# Substitutions at a nanobody interface with a DUF1834 protein

A glutamate stands out in a short loop of the target, a bacterial DUF1834 family protein, offering a negative charge beside a partly nonpolar helical surface. No binding was measured; all structures and outcomes here are computed predictions.

Target sequence: MKKRDDIQRICASLRDVVNPLFEGEAKVYYGPEIAKSKEPEVLRLRRQRAHFYWVAVPLGSFSFWELHAGAVVNPDTLRVRLGIHCLASARPACEAFESLKTLCRAQGLEAYYSEAAGESQYVSSEYLAEGPEAVRSIAAGLYKLYDLATKSLFVA

Starting nanobody: DVQLVESGGGVVQPGGSLRLSCVASGYPVSEFVLGWYRQAPGKEREKVAHIYPSGRTSYADSAKGRFTISRDESKNTVYLQMNSLRPEDTAAYYCRAVSTNTAYNYWGQGTLVTVSS

Numbering is sequential along each chain, with no antibody scheme. The glutamate is the target's Glu23, followed by Gly24 and Glu25. The binder meets it with a salt bridge from framework Lys47 and packing from His50 and Tyr52 in CDR2. Binder Val33 in CDR1 rests on target Leu21, while CDR3 covers target Pro20, Leu21, Arg136 and Tyr143.

Each trial modifies the best design so far, the incumbent, and is compared with it. Substitutions are always in the binder.

## Trial 1

Changing valine 98 to isoleucine and asparagine 101 to glutamine, both in CDR3, is predicted to be beneficial. Ile98 keeps valine's packing on target Pro20 and Leu21, and its extra carbon may fill that nonpolar patch more fully. Gln101 only grazes target Ala140. Neither substitution is tested alone, and both are carried forward.

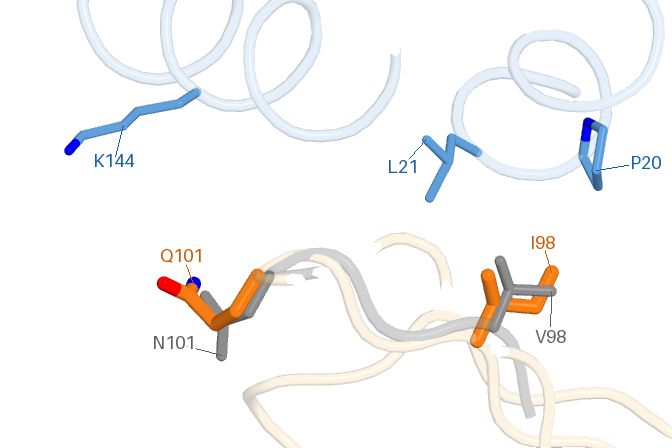
Valine 98 to isoleucine and asparagine 101 to glutamine near target Pro20, Leu21 and Lys144, with old side chains gray, new ones orange and target residues blue. These views use one predicted model apiece and draw its polar contacts as dashes; a bond that most other predictions lack is treated as absent in the text.

## Trial 2

With serine 58 to lysine in CDR2, plus arginine 96 to threonine and isoleucine 98 to alanine in CDR3, the design ranks far worse. The model cannot place it reliably. Ser58 and Arg96 had only marginal contacts, so removing most of Ile98's cover over target Pro20 and Leu21 is a plausible cause.

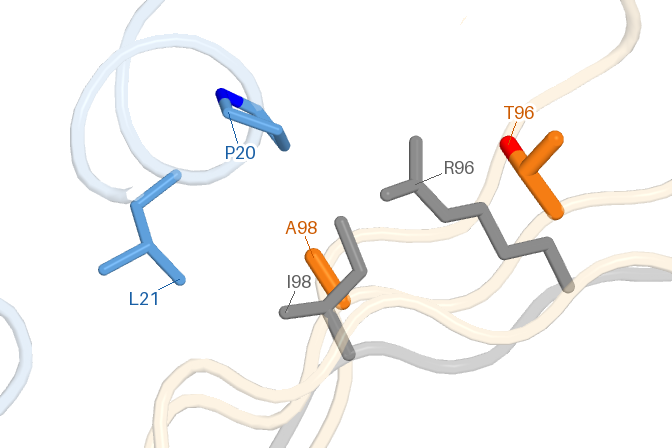
Isoleucine 98 to alanine and arginine 96 to threonine beside target Pro20 and Leu21.

## Trial 3

Tyrosine 52 to glycine, proline 53 to glycine and serine 58 to threonine, all in CDR2, together rank higher. Tyrosine's packing across the target loop and its hydrogen bond to the Glu23 backbone disappear. In exchange, the Gly53 backbone hydrogen-bonds to target Glu25, and Thr58 packs against and hydrogen-bonds to Glu23. A slimmer, more flexible CDR2 may fit the acidic loop more closely. This becomes the incumbent.

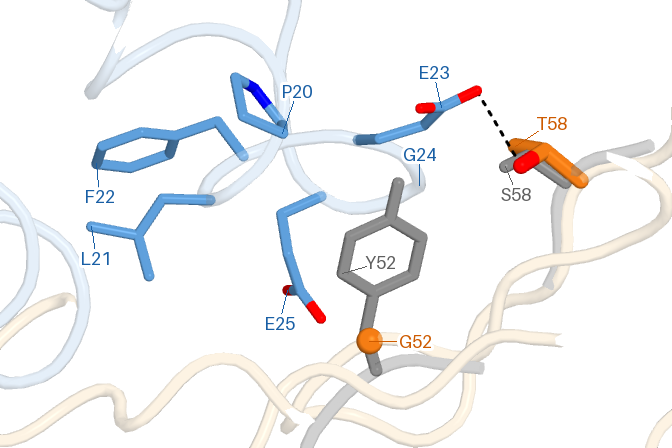
Tyrosine 52 to glycine and serine 58 to threonine along target Glu23, Gly24 and Glu25.

## Trial 4

Serine 54 to asparagine in CDR2 with tyrosine 104 to leucine in CDR3 is inferior by the score. Ser54 held target Glu25 through both backbone and side chain. Asn54 keeps only the side-chain hydrogen bond, with some packing, and binder Arg56 loses its salt bridge to Glu25. Leu104 rests on target Arg136 as tyrosine did, which points suspicion toward position 54.

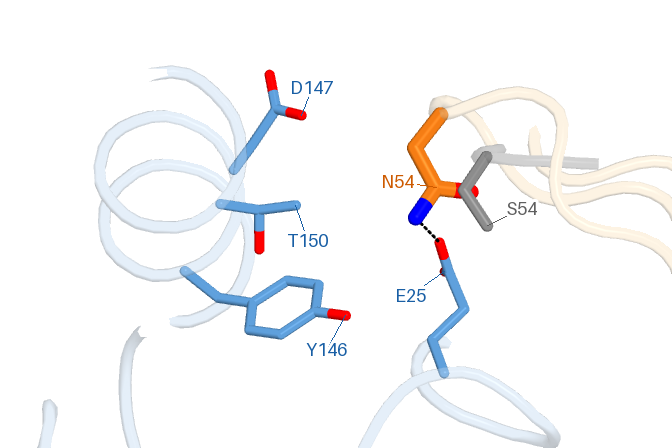
Serine 54 to asparagine near target Glu25, Tyr146, Asp147 and Thr150.

## Trial 5

Combining phenylalanine 32 to alanine in CDR1, serine 54 to asparagine and glutamine 101 to threonine ranks lower. Position 32 has no persistent contact either way, and 101 still just brushes target Ala140. The same backbone hydrogen bond and Arg56 salt bridge to target Glu25 vanish, suggesting that asparagine disturbs this arrangement.

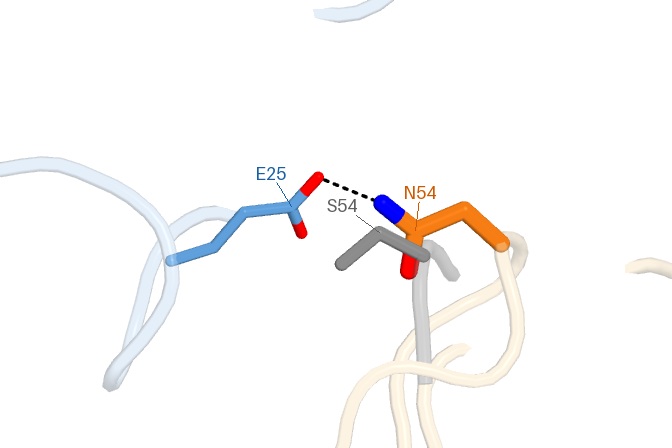
Serine 54 to asparagine beside target Glu25.

## Trial 6

Three CDR3 substitutions, isoleucine 98 to threonine, serine 99 to arginine and alanine 103 to valine, are predicted to be strongly deleterious. No dependable binding arrangement emerges. Threonine brings a hydroxyl where isoleucine covered target Pro20, while the others add bulk near target Leu21 and Arg136. Any could be responsible.

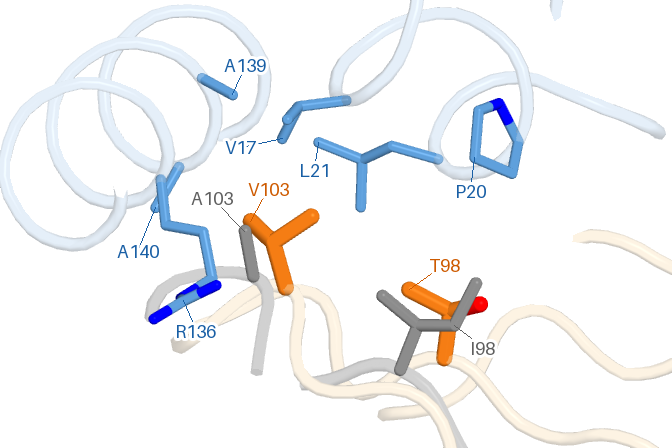
Alanine 103 to valine and isoleucine 98 to threonine near target Pro20, Leu21 and Arg136.

## Trial 7

The design with glycine 52 to proline and serine 54 to threonine ranks worse. Pro52 packs on target Glu25, which glycine only skimmed. Thr54 reaches target Thr150 and keeps the backbone hydrogen bond to Glu25, but loses the side-chain one. That loss, or proline's rigidity, may outweigh the added packing.

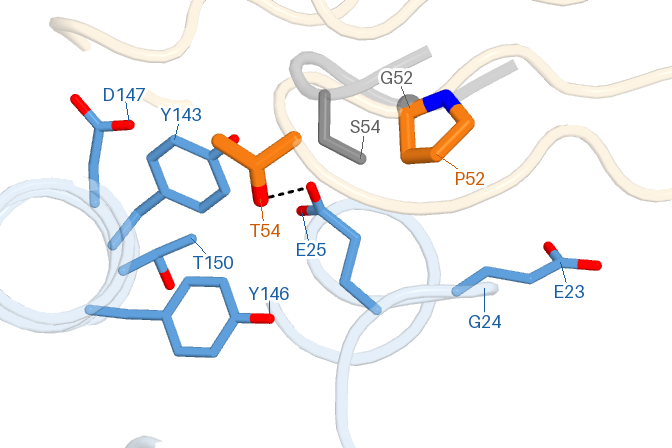
Serine 54 to threonine and glycine 52 to proline near target Glu25, Tyr143 and Thr150.

## Trial 8

Glycine 52 to arginine, arginine 96 to tyrosine and tyrosine 104 to tryptophan give a lower-ranking design. Arg52 forms a salt bridge with target Glu25 and hydrogen-bonds to the backbone of Leu21 and Glu23. Tyr96 packs on target Pro20, and Trp104 stays on Arg136. However, binder Ser54 releases Glu25 and Val33 leaves Leu21. Attractive new contacts can come at the price of existing ones.

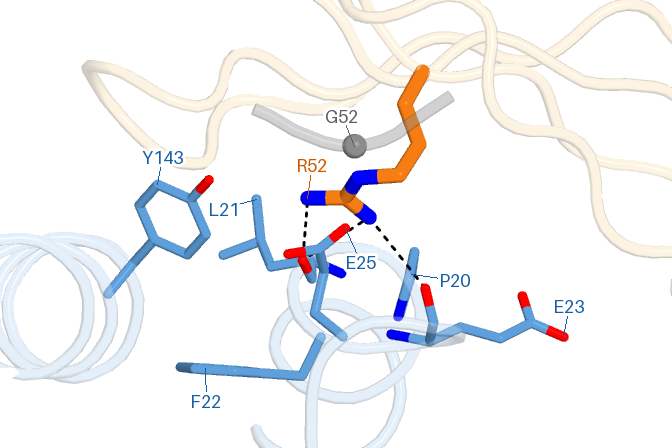
Glycine 52 to arginine beside target Leu21, Glu23 and Glu25.

## Trial 9

Threonine 58 to asparagine, isoleucine 98 to valine and threonine 100 to lysine rank far lower. Asn58 abandons threonine's hold on target Glu23, and Arg56's salt bridge to Glu25 goes too. Val98 packs on target Leu21 instead of Pro20, while Lys100 remains on Tyr143. Since the starting design accommodated Val98, the loosened acidic loop is a reasonable suspect.

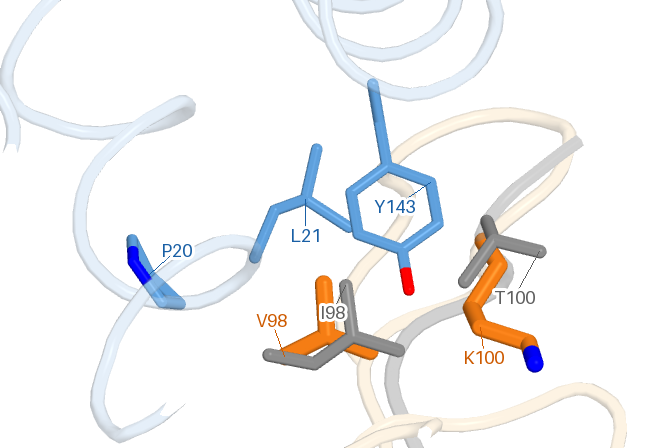
Threonine 100 to lysine and isoleucine 98 to valine near target Pro20, Leu21 and Tyr143.

## Trial 10

Introducing glycine 52 to isoleucine, serine 54 to arginine and isoleucine 98 to arginine is greatly inferior by the score. The complex becomes too uncertain to read contacts from. Larger side chains may crowd target Glu25, and a charge at 98 seems ill suited to nonpolar target Pro20.

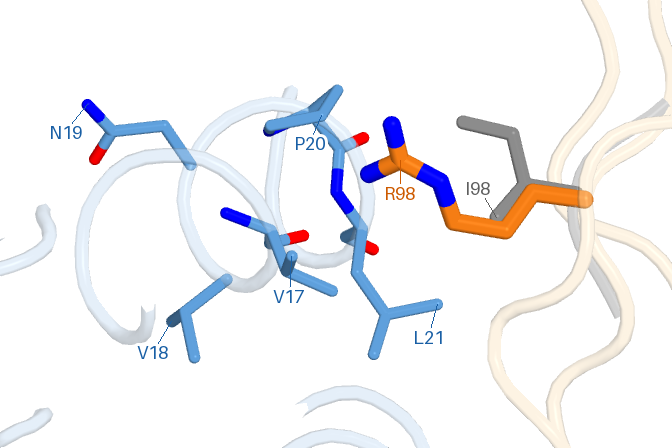
Isoleucine 98 to arginine, laid onto the incumbent's pose, near target Val17, Pro20 and Leu21.

## Trial 11

Glutamine 101 to isoleucine with threonine 102 to leucine, in CDR3, ranks much worse. Before and after, these positions make only glancing contact with target Ala140 and, for 102, Arg136. The nonpolar side chains gain no packing, and the distant Arg56 salt bridge to target Glu25 disappears. These contacts do not explain so large a drop.

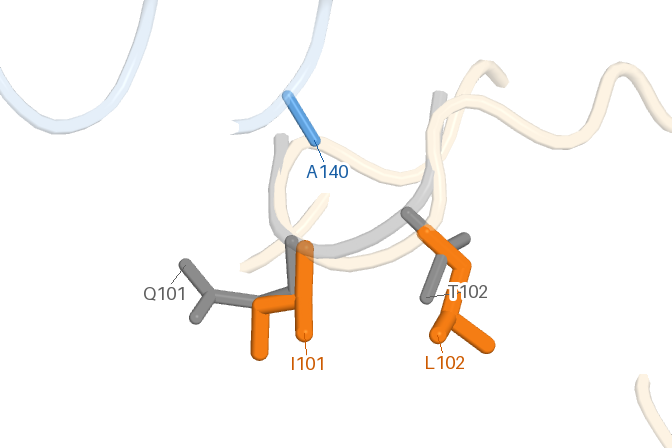
Threonine 102 to leucine and glutamine 101 to isoleucine near target Ala140.

## Trial 12

Leucine 34 to asparagine in CDR1, threonine 100 to methionine and tyrosine 104 to leucine are together superior by the score. Position 34 stays clear of the target. Met100 still packs on target Tyr143, where a long, pliable side chain may suit the ring, and Leu104 stays on Arg136.

The wider interface shifts. Binder Val33 gains target Tyr143, while framework Tyr37 and Lys47 hydrogen-bond to the side chain and backbone of Glu23, respectively. Ser54's hydrogen bonds and Arg56's salt bridge to Glu25 are lost, so those are evidently replaceable. All three substitutions enter the incumbent, their separate contributions unknown.

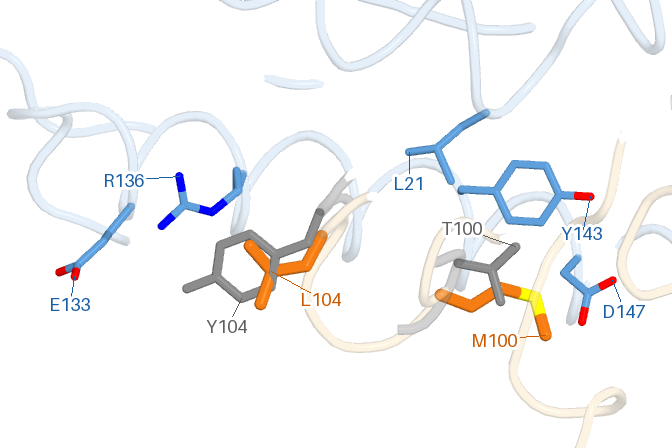
Threonine 100 to methionine and tyrosine 104 to leucine near target Leu21, Arg136 and Tyr143.

## Trial 13

Threonine 58 to valine plus serine 99 to arginine is predicted to be highly deleterious. Thr58 hydrogen-bonded to the target's Glu23 backbone and packed on Gly24 and Glu25. Valine, similar in shape but lacking the hydroxyl, keeps none of this, and Arg99 finds no lasting partner. Binder Lys47 also releases Glu23, and His50 loses its bond to the Leu21 backbone.

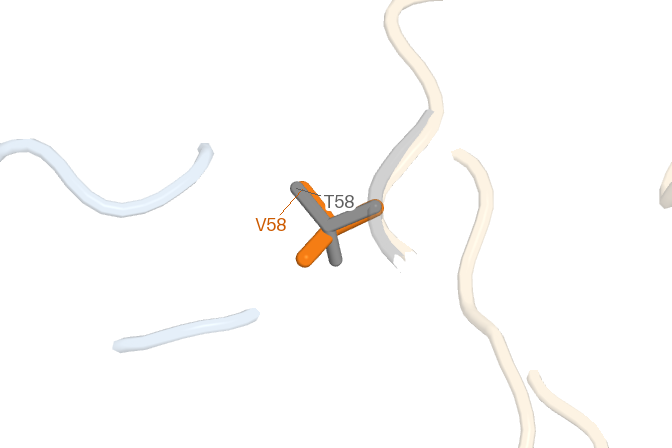
Threonine 58 to valine, with the old binder laid onto the new pose and no target residue close enough to draw.

## Trial 14

Returning glycine 52 to tyrosine while changing threonine 102 to tyrosine ranks far worse. The prediction settles on no credible complex. Tyr52 fitted the starting design, but the shifted interface may leave it no room near target Glu25 and Tyr143. The new ring at 102, near target Arg136 and Ala140, could also interfere.

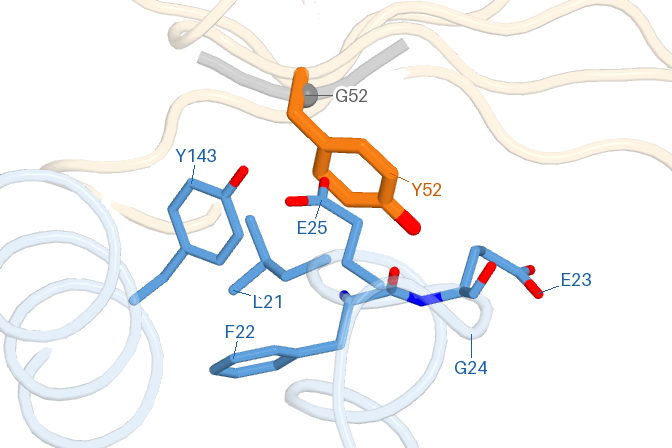
Glycine 52 to tyrosine, laid onto the incumbent's pose, near target Glu23, Glu25 and Tyr143.

## Trial 15

Histidine 50 to lysine in CDR2 with leucine 104 to phenylalanine ranks lower. His50 packed on target Phe22, Glu23 and Glu25, hydrogen-bonding to Glu25 and the Leu21 backbone. Lysine keeps the Leu21 bond and adds a Glu23 backbone bond and a Glu25 salt bridge, but gives up the packing. Binder Tyr37, Lys47 and Thr58 all lose their hydrogen bonds to Glu23, while Phe104 stays on Arg136. Charge pairing apparently does not make up for the disrupted network.

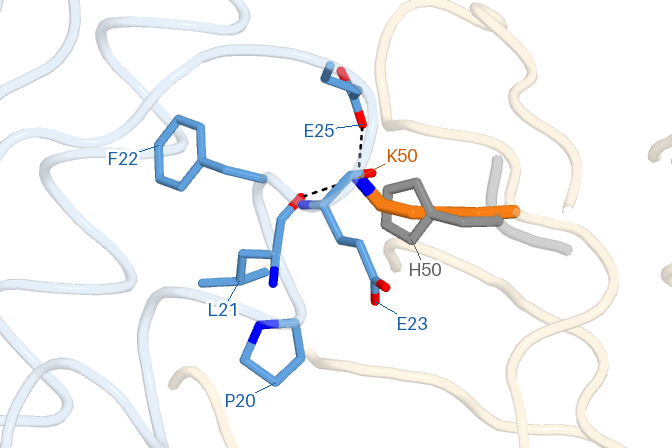
Histidine 50 to lysine beside target Leu21, Phe22, Glu23 and Glu25.

## Trial 16

Histidine 50 to tyrosine, threonine 58 to valine and leucine 104 to glutamine prove far inferior by the score. Tyr50 retains the hydrogen bonds and adds one to target Tyr143, but stops packing on Phe22 and Glu23. Val58 packs on the loop yet cannot hydrogen-bond to it. Gln104 scarcely reaches target Arg136, and binder Arg96 trades Pro20 for a Glu23 salt bridge. The losses may accumulate.

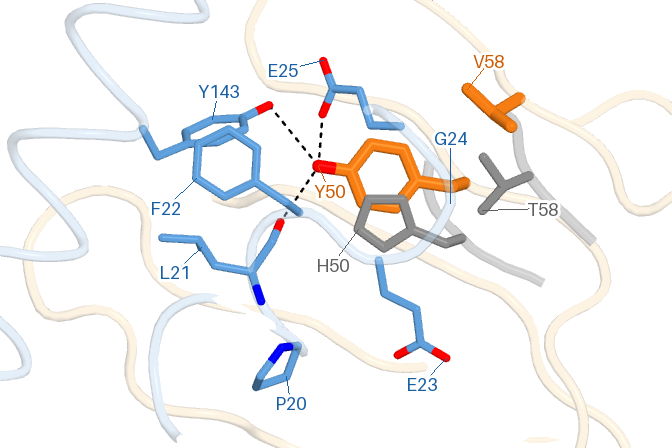
Histidine 50 to tyrosine and threonine 58 to valine near target Phe22, Glu23, Glu25 and Tyr143.

## What the predictions favor

The best design comes from trial 12 and carries the substitutions of trials 1 and 3. It ranks far better than the start, with a confidently modelled interface.

Final nanobody: DVQLVESGGGVVQPGGSLRLSCVASGYPVSEFVNGWYRQAPGKEREKVAHIGGSGRTTYADSAKGRFTISRDESKNTVYLQMNSLRPEDTAAYYCRAISMQTALNYWGQGTLVTVSS

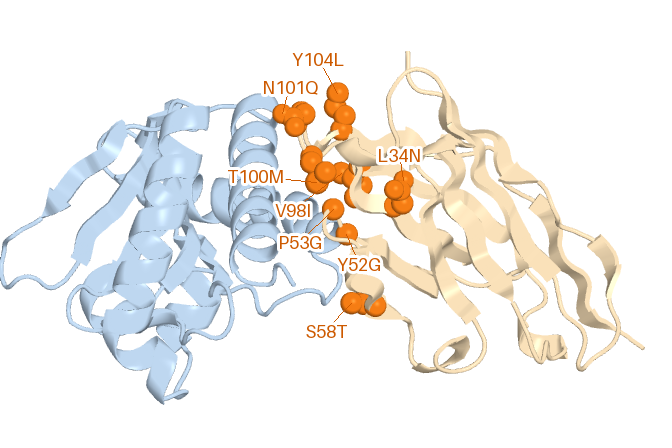
The final complex, with the target pale blue, the binder pale orange and side chains that differ from the start as orange spheres.

Around the target's Glu23 to Glu25 loop, the predictions favor a close-fitting polar network: binder Tyr37, Lys47 and Arg56, a compact ring at His50 and a hydroxyl at Thr58. They favor small residues at 52 to 54, where the backbones of Gly53 and Ser54 hydrogen-bond to target Tyr143 and Asp147.

On the helices, they favor mostly nonpolar packing: binder Ile98 on target Pro20 and Leu21, Val33 on Leu21 and Tyr143, Met100 on Tyr143, and Ala103 and Leu104 on Arg136. Binder Arg96 also covers Pro20, and polar Gln101 hydrogen-bonds to target Lys144.

With the caveat that substitutions always came in groups, the predictions argue against enlarging Gly52 or Ser54, replacing Thr58, making position 98 small or polar, placing arginine at 99, and adding nonpolar bulk at 101 and 102. They also discourage trading established packing and hydrogen bonds for a new salt bridge.